Mutating a minibinder against the putative esterase YcpF

A phenylalanine at the end of a helix stood out at this site, forming a hydrophobic patch with nearby leucines inside a rim of glutamates and lysines. It belonged to the target, the putative esterase YcpF (UPF0227 family) from Flavobacteriaceae, which faced an 87-residue minibinder. Every structure, and every verdict on whether binding rose, fell or held, came from computation rather than measurement.

Target sequence: MALNNVLYIHGFNSGKGKKVTTLQNEGYTVFCPQLKNNVKEDLLTLENLIKKENIQSIIGTSLGGYYGLILSQFFKQKDYYLINPSYKPYITLKKHLGETLENFKTSEKFKVNKEFIEGLKEVQPEIKNVPLAVINFYIGTNDEVLDYKEFTNDLLSLQKPLNIFKEQQDHRFQDISLVVKHLNKKQ

Starting binder sequence: MTRRERLDRERRRLGLSAGFVAFGAARVLARLRRRELGPDAPDSEVDRARPRSEEEYLDLAFAFLDAYARVRARGIDPGDDLDVLDD

Modelled complex:
């Protein structure tokens, strides 16, 4: 039987990597577009893929997790797997404003600009509107980049059932075996 | 009351965040650009479009809210709506 198609949303300053290969080795067809750091354009790219490729499973890491939260409000009948999701990237990425960063995967350069930071803030979700029932959250408790506690506390404050899975992993969250287990179960 | 204030009141009445409406407006603009440029235009040219003014943004946002309300009344997921601009 054919497996559901997967959309993988990579994090800031990153791209296709080992996690996509892991998913492909499990037999999944994985779409992982290289995002261009134009917030609304990137969200439209992701939306177009979800429709065009009949995506059922959305995996997002860090900034890709933030995009996953936004997309979940528009596609409430998909399954979401959000790994070390960024909660307020317009705050946490602000320290890079004016810096030129080399992409970890493509070596392309991007100057972090006010337009990108403001674009992130403009599309921010209100957590009470996120369809929590269709989202699994995977939290690396040793995450050295993001402090997950504000996010998880805000989720808990809604007093709704939550799918939060904590593991002793860093920001990279290299071992996605639990994500794969949960993804396989939805097939 | 300003147009911006009316927009905020309407989105709150519908239970929508400002961010949801902001991306909704971007979807409307992209569809308008697709109609203008044709079905074969590159997605990047369509999806890169931005409102040229606050008034153009508000036009797009209100168009989105109107379409959203109709789609929601029909029980269709807004991400799957096919005819946002036909009405």
């Amino acid at each position: 039987m054919a497996l559901n198609n997967v959309l993988y949303i990579h994090g800031f300053n990153s791209g296709k990597g080992k996690k996509v290969t892991t998913l492909q080795n499990e037999g999944y067809t994985v779409f992982c577009p290289q995002l261009k750091n134009n917030v609304k354009e990137d969200l439209l790219t992701l939306e177009n893929l979800i429709k065009k490729e009949n995506i059922q499973s959305i995996i997002g890491t860090s900034l890709g997790g933030y995009y996953g939260l936004i997309l979940s409000q528009f596609f409430k009948q998909k399954d979401y797997y959000l790994i070390n999701p960024s909660y307020k990237p317009y705050i946490t990425l602000k320290k890079h404003l004016g810096e030129t960063l080399e992409n970890f995967k493509t070596s392309e350069k991007f100057k972090v600009n006010k337009e990108f930071i403001e674009g992130l803030k403009e599309v921010q979700p209100e957590i009470k509107n996120v369809p929590l029932a269709v989202i699994n959250f995977y939290i690396g408790t040793n995450d050295e980049v993001l402090d997950y506690k504000e996010f998880t506390n805000d989720l808990l404050s809604l007093q709704k059932p939550l799918n939060i899975f904590k593991e002793q992993q860093d920001h990279r969250f290299q071992d996605i075996s639990l994500v794969v287990k949960h993804l396989n179960k939805k097939q | 009351m300003t147009r911006r204030e009316r927009l905020d009141r309407e989105r709150r009445r519908l239970g929508l965040s400002a961010g949801f409406v902001a991306f909704g407006a971007a979807r409307v603009l992209a569809r308008l650009r697709r109609r203008e440029l044709g079905p074969d235009a590159p997605d990047s040219e369509v999806d890169r479009a931005r409102p040229r003014s606050e008034e153009e943004y508000l036009d797009l946002a209100f168009a989105f809210l109107d379409a959203y309300a109709r789609v929601r009344a029909r029980g269709i997921d807004p991400g799957d709506d096919l005819d946002v601009l036909d009405d």

That phenylalanine was target F74. In the starting model, binder helix 2 lay across it and target L43 and L44, helix 3 met target E41 and N48, and the C-terminal loop ran past target K76. Each trial mutated the incumbent, meaning the best binder so far.

The first trial combined R48H and D81E. Binder R48, in helix 3, formed a salt bridge with target E41, while D81, in the C-terminal loop, only grazed target K51. The pair was predicted to be very harmful. The variant could not be placed reliably on the target. A shorter, mostly neutral histidine would probably lose the salt bridge, though the effects of the two mutations were not separated.

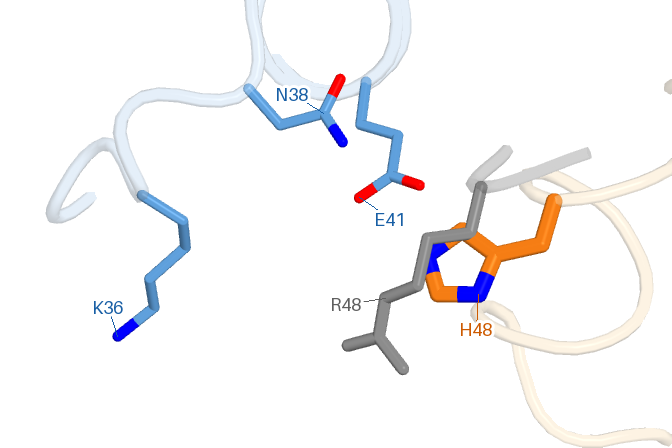
R48H near target K36, N38 and E41, with the old side chain gray, the new one orange and target residues blue. These views use one predicted model apiece and draw its polar contacts as dashes; the text counts only contacts that most of the models share.

Trial 2 made D47F in helix 3, where the aspartate lay against target E41 and L44 and hydrogen-bonded to target N48. The variant was superior by the score and became the incumbent. The ring gave up the hydrogen bond but covered target E41, L44, T45 and N48. It probably buried the leucine better while removing a negative charge from beside a glutamate.

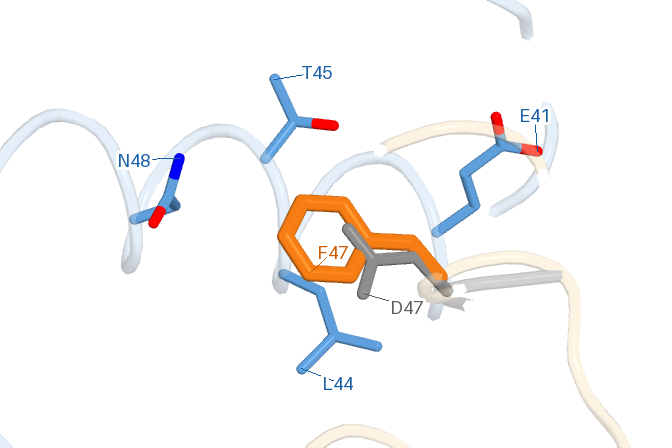
D47F against target E41, L44, T45 and N48.

Next came G79N, at a loop glycine in light contact with target F74 and F75. It underperformed the incumbent in silico. The asparagine hydrogen-bonded to the backbone of target Q73 and leaned on target K76, but binder R27 lost its packing against target E47. Glycine allows backbone shapes that other residues resist, so the new contacts may have cost some fit elsewhere.

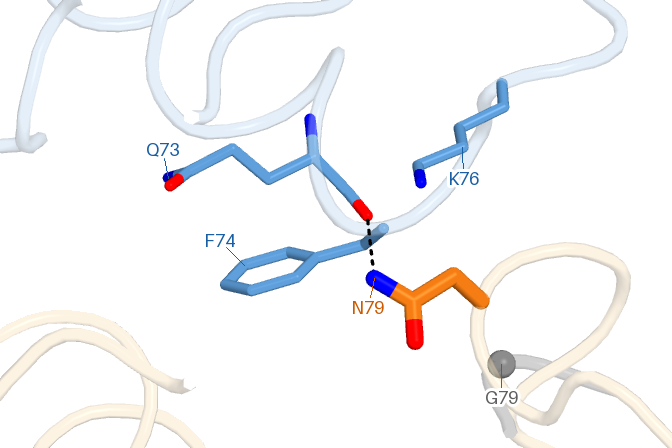
G79N with target Q73, F74 and K76, the old binder superimposed on the new pose.

Trial 4 paired F20Y with L82V. Binder F20, in helix 2, rested on target Q73 and F74, whereas loop residue L82 had no lasting contact with the target. The pair was predicted to be helpful, and both mutations were carried forward. Y20 kept the same partners, V82 remained unengaged, and binder D83 now sat near the like charge of target E47. A hydroxyl might suit the polar edge of the patch, but the contacts did not explain the gain or assign it to either mutation.

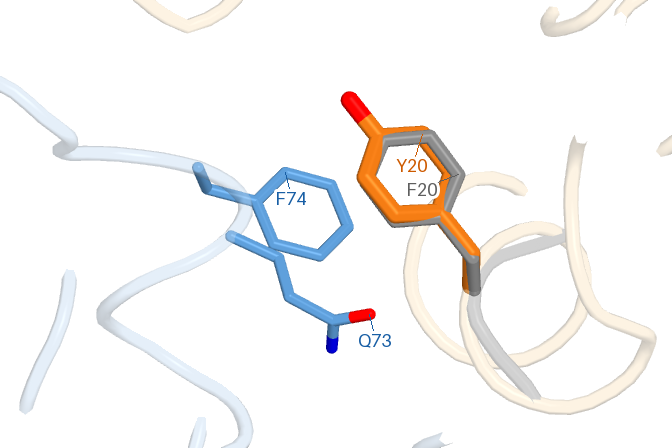
F20Y beside target Q73 and F74.

In trial 5, F23D came with D80S. Binder F23 reached from helix 2 to target L43, L44 and F74, and loop residue D80 hydrogen-bonded to target Q77. By the score this variant was far inferior, and no dependable binding arrangement emerged. Burying a carboxylate among hydrophobic side chains is costly, which made F23D the likelier culprit, although D80S may have contributed.

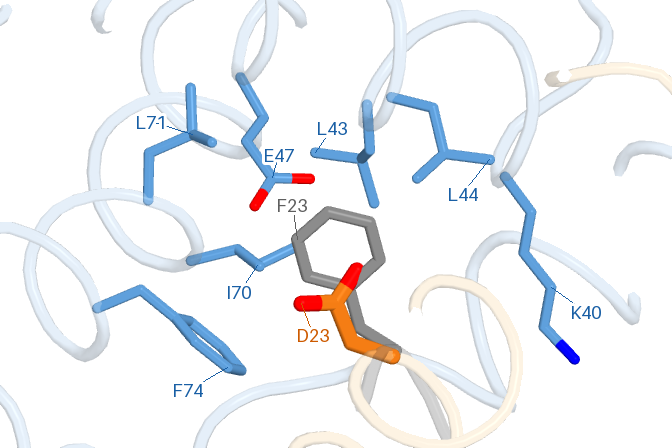
F23D overlaid on the earlier pose, among target L43, L44, I70, L71 and F74.

Trial 6 tested A22Y, at a helix 2 alanine that sat against target E122. The mutation was predicted to be harmful. The tyrosine reached target K40, E122 and V123 and hydrogen-bonded to E122, while binder R50 lost its hydrogen bond to target N38. The larger side chain may have shifted the binder enough to outweigh its local gains.

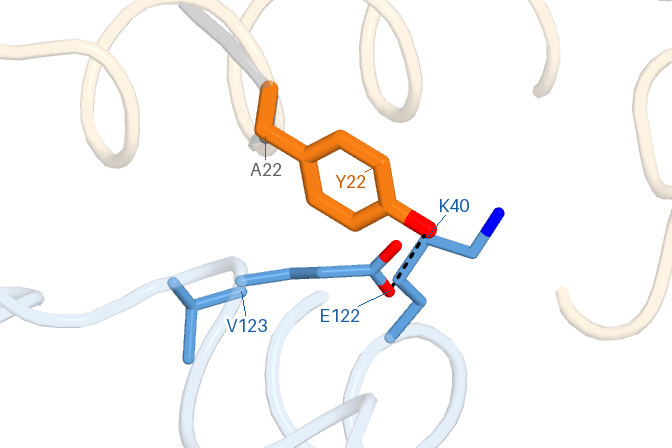
A22Y with target K40, E122 and V123.

G79N returned in trial 7, together with D83S. In the incumbent, G79 made a backbone hydrogen bond with the main chain of target K76, and D83 formed a salt bridge with target K51 while lying close to target E47. The combination underperformed in silico. N79 merely brushed target Q73 and K76, S83 scarcely reached target K51, and binder D80 lost its hydrogen bond to target Q77. Since G79N had already fared poorly alone, it was the more plausible cause.

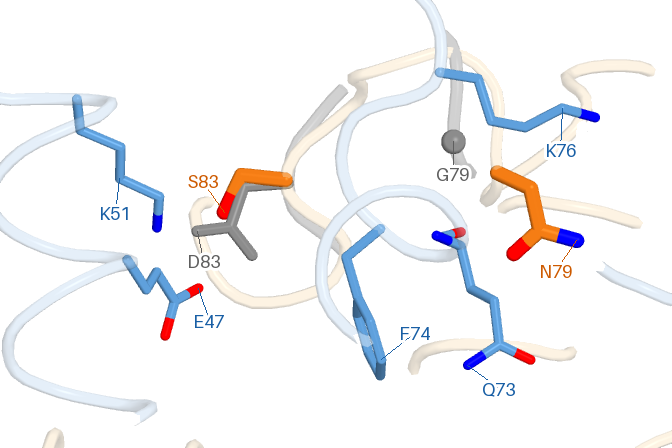
G79N and D83S near target E47, K51, Q73, F74 and K76.

Trial 8 introduced G19Y near the start of helix 2, where the glycine skimmed target E122, V123 and Q124. This was predicted to be severely harmful. The modelled complex was too uncertain to read contacts from. The helix probably passed too close to the target here to accommodate a ring.

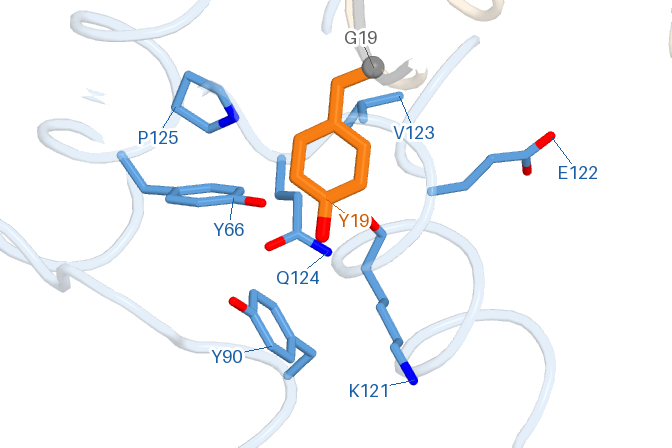
G19Y overlaid on the earlier pose, with target Y66, Y90 and K121 through P125.

Trial 9 joined F23W to R50H. Binder F23 occupied the patch of target L43, L44 and F74, and R50, in the loop after helix 3, hydrogen-bonded to target N38. The variant underperformed by a wide margin in silico. The tryptophan kept target L43 and F74 but traded L44 for E47, and H50 made only glancing contact with target N38 and E115. The C-terminal loop also rearranged: binder G79 lost its backbone bond, and D80 exchanged its earlier hydrogen bond for contact with target F75 and bonds to the backbone of target K76 and Q77. An oversized ring, the loss of the arginine, or both could have been responsible.

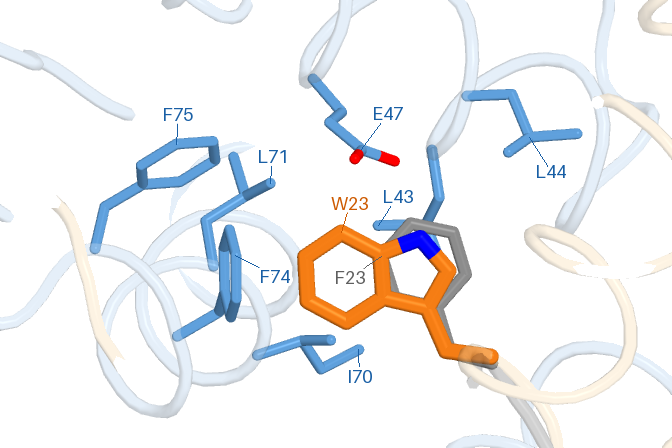
F23W among target L43, L44, E47, F74 and F75.

Trial 10 placed A18P at the beginning of helix 2, where the alanine just reached target E122. It was predicted to be harmless, leaving the design about level, and the incumbent stayed. The proline lightly touched target E122 and E126, and binder F64 gained contact with target F74. Proline is often tolerated in a first helical turn, which likely applied here.

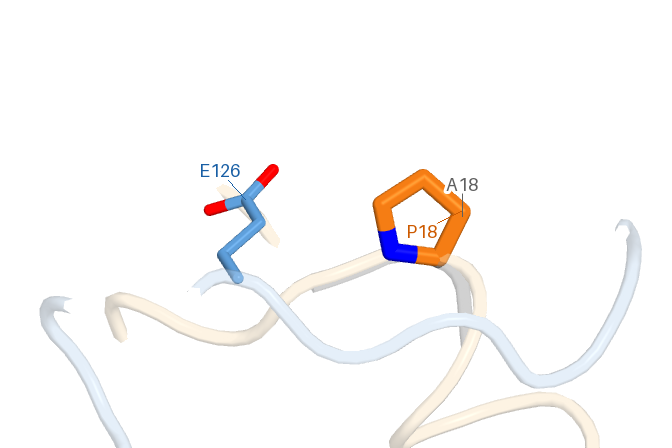
A18P near target E126.

Trial 11 made G19A, adding only a methyl group to the glycine that skirted target E122, V123 and Q124. The result was far inferior by the score. The alanine pressed against target V123. Taken with G19Y, this suggested that the added contact was crowding, and that any side chain here might keep the helix from seating.

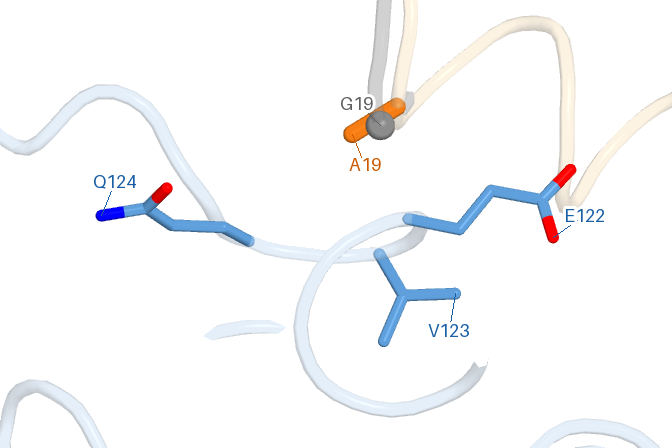
G19A facing target E122, V123 and Q124.

In trial 12, F23A removed the ring that lay on target L43, L44 and F74. The mutation was predicted to be very harmful, and the binder found no convincing position. With no second mutation and no added charge, this was the cleanest evidence that the modelled interface depended on F23, presumably for its hydrophobic bulk.

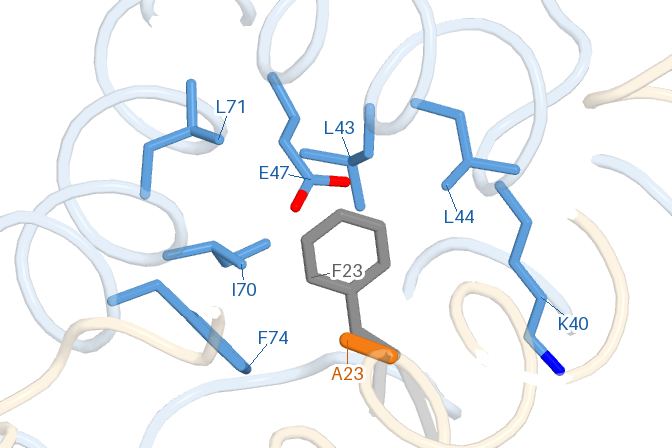
F23A overlaid on the earlier pose, among target L43, L44, I70, L71 and F74.

Trial 13 tried D83Y at the loop aspartate that paired with target K51 and lay near target E47. It was inferior to the incumbent by the score. The tyrosine held no consistent contact with the target, so it apparently surrendered the salt bridge without enough in return.

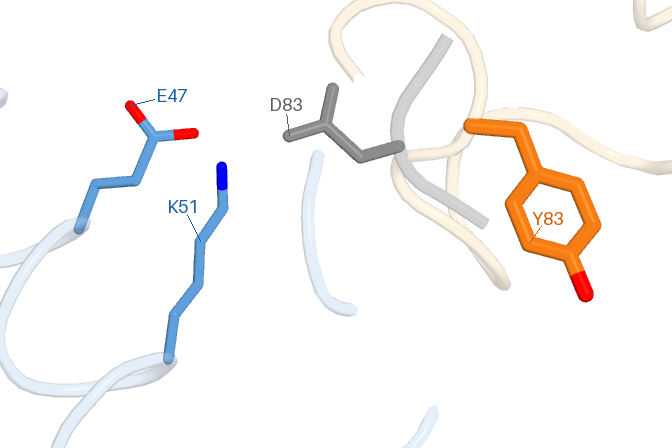
D83Y with target E47 and K51.

Trial 14 combined R9A and D83S. Binder R9, in helix 1, had no persistent target partner, and D83 still sat by target E47 and K51. This variant outperformed the incumbent in silico and replaced it. A9 remained out of contact, S83 grazed target K51 and F75, and binder V82 now settled onto target F74 and F75. A small neutral residue may have eased repulsion from E47 and let the loop lie closer, as tyrosine had not. Still, D83S was never tested alone and had not rescued G79N, so R9A could share the credit.

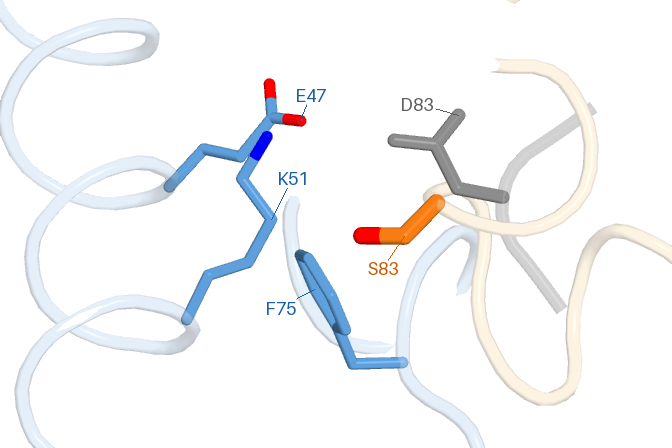
D83S beside target E47, K51 and F75.

Trial 15 brought F23L and D80F. Binder F23 still covered target L43, L44 and F74, while D80 bonded backbone to backbone with target K76 and both touched and hydrogen-bonded to target Q77. The pair underperformed heavily in silico. L23 contacted target L43, F74 and V123 but not L44, and F80 rested on target F74 without the old hydrogen bonds. Binder A26 and A30 lost target K40 and L44 respectively, and G79 lost its bond to target K76. Both helix and loop seemed to have slipped, and either mutation could have caused it.

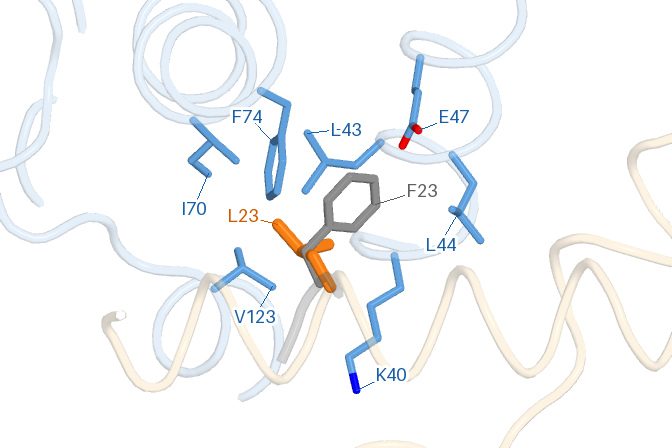
F23L among target L43, L44, F74 and V123.

Trial 16 coupled A22R with the reversion S83D. Binder A22 lay against target E122, and S83 was in slight contact with target K51 and F75. Together they were predicted to be strongly harmful. R22 lay along target K40 and E122 without forming a salt bridge. Binder D83 regained its bridge to target K51 and D81 gained one to target K78, but V82 came off target F74 and F75. The salt bridges apparently could not make up for crowding at position 22, the lost hydrophobic contact, or both.

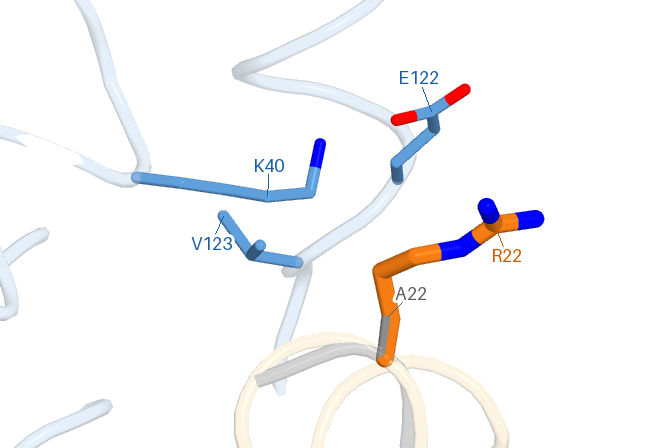
A22R with target K40, E122 and V123.

The best design overall was the one from trial 14, carrying R9A, F20Y, D47F, L82V and D83S. It was far superior to the start by the score, and its interface was predicted with confidence.

Final binder sequence: MTRRERLDAERRRLGLSAGYVAFGAARVLARLRRRELGPDAPDSEVFRARPRSEEEYLDLAFAFLDAYARVRARGIDPGDDVSVLDD

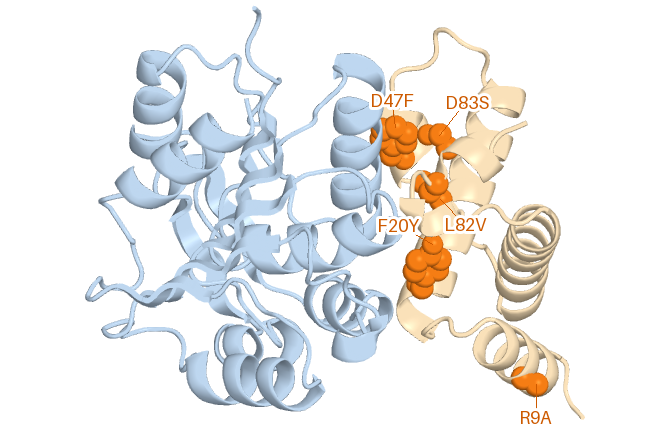
The final complex, with the target pale blue, the binder pale orange and side chains that differ from the start as orange spheres.

The predictions favored a binder built around the hydrophobic patch of target L43, L44 and F74. Phenylalanine at binder position 23 carried that contact: alanine alone was very harmful in silico, as were aspartate, tryptophan and leucine, each alongside a second mutation. Around it, the favored design had phenylalanine at 47 over target L44, an aromatic ring at 20 beside target Q73 and F74, and valine at 82 on target F74 and F75. Binder R27, R48 and R50 paired with target E47, E41 and E115 at the rim, though none was tested alone.

Where the chains ran close, the predictions favored small binder residues: glycine at 19, alanine at 22 and glycine at 79, with D80 hydrogen-bonding to the target loop and, less certainly, serine at 83. They argued against adding bulk at those tight positions, replacing the ring at 23, or gaining a local polar contact at the expense of the surrounding fit.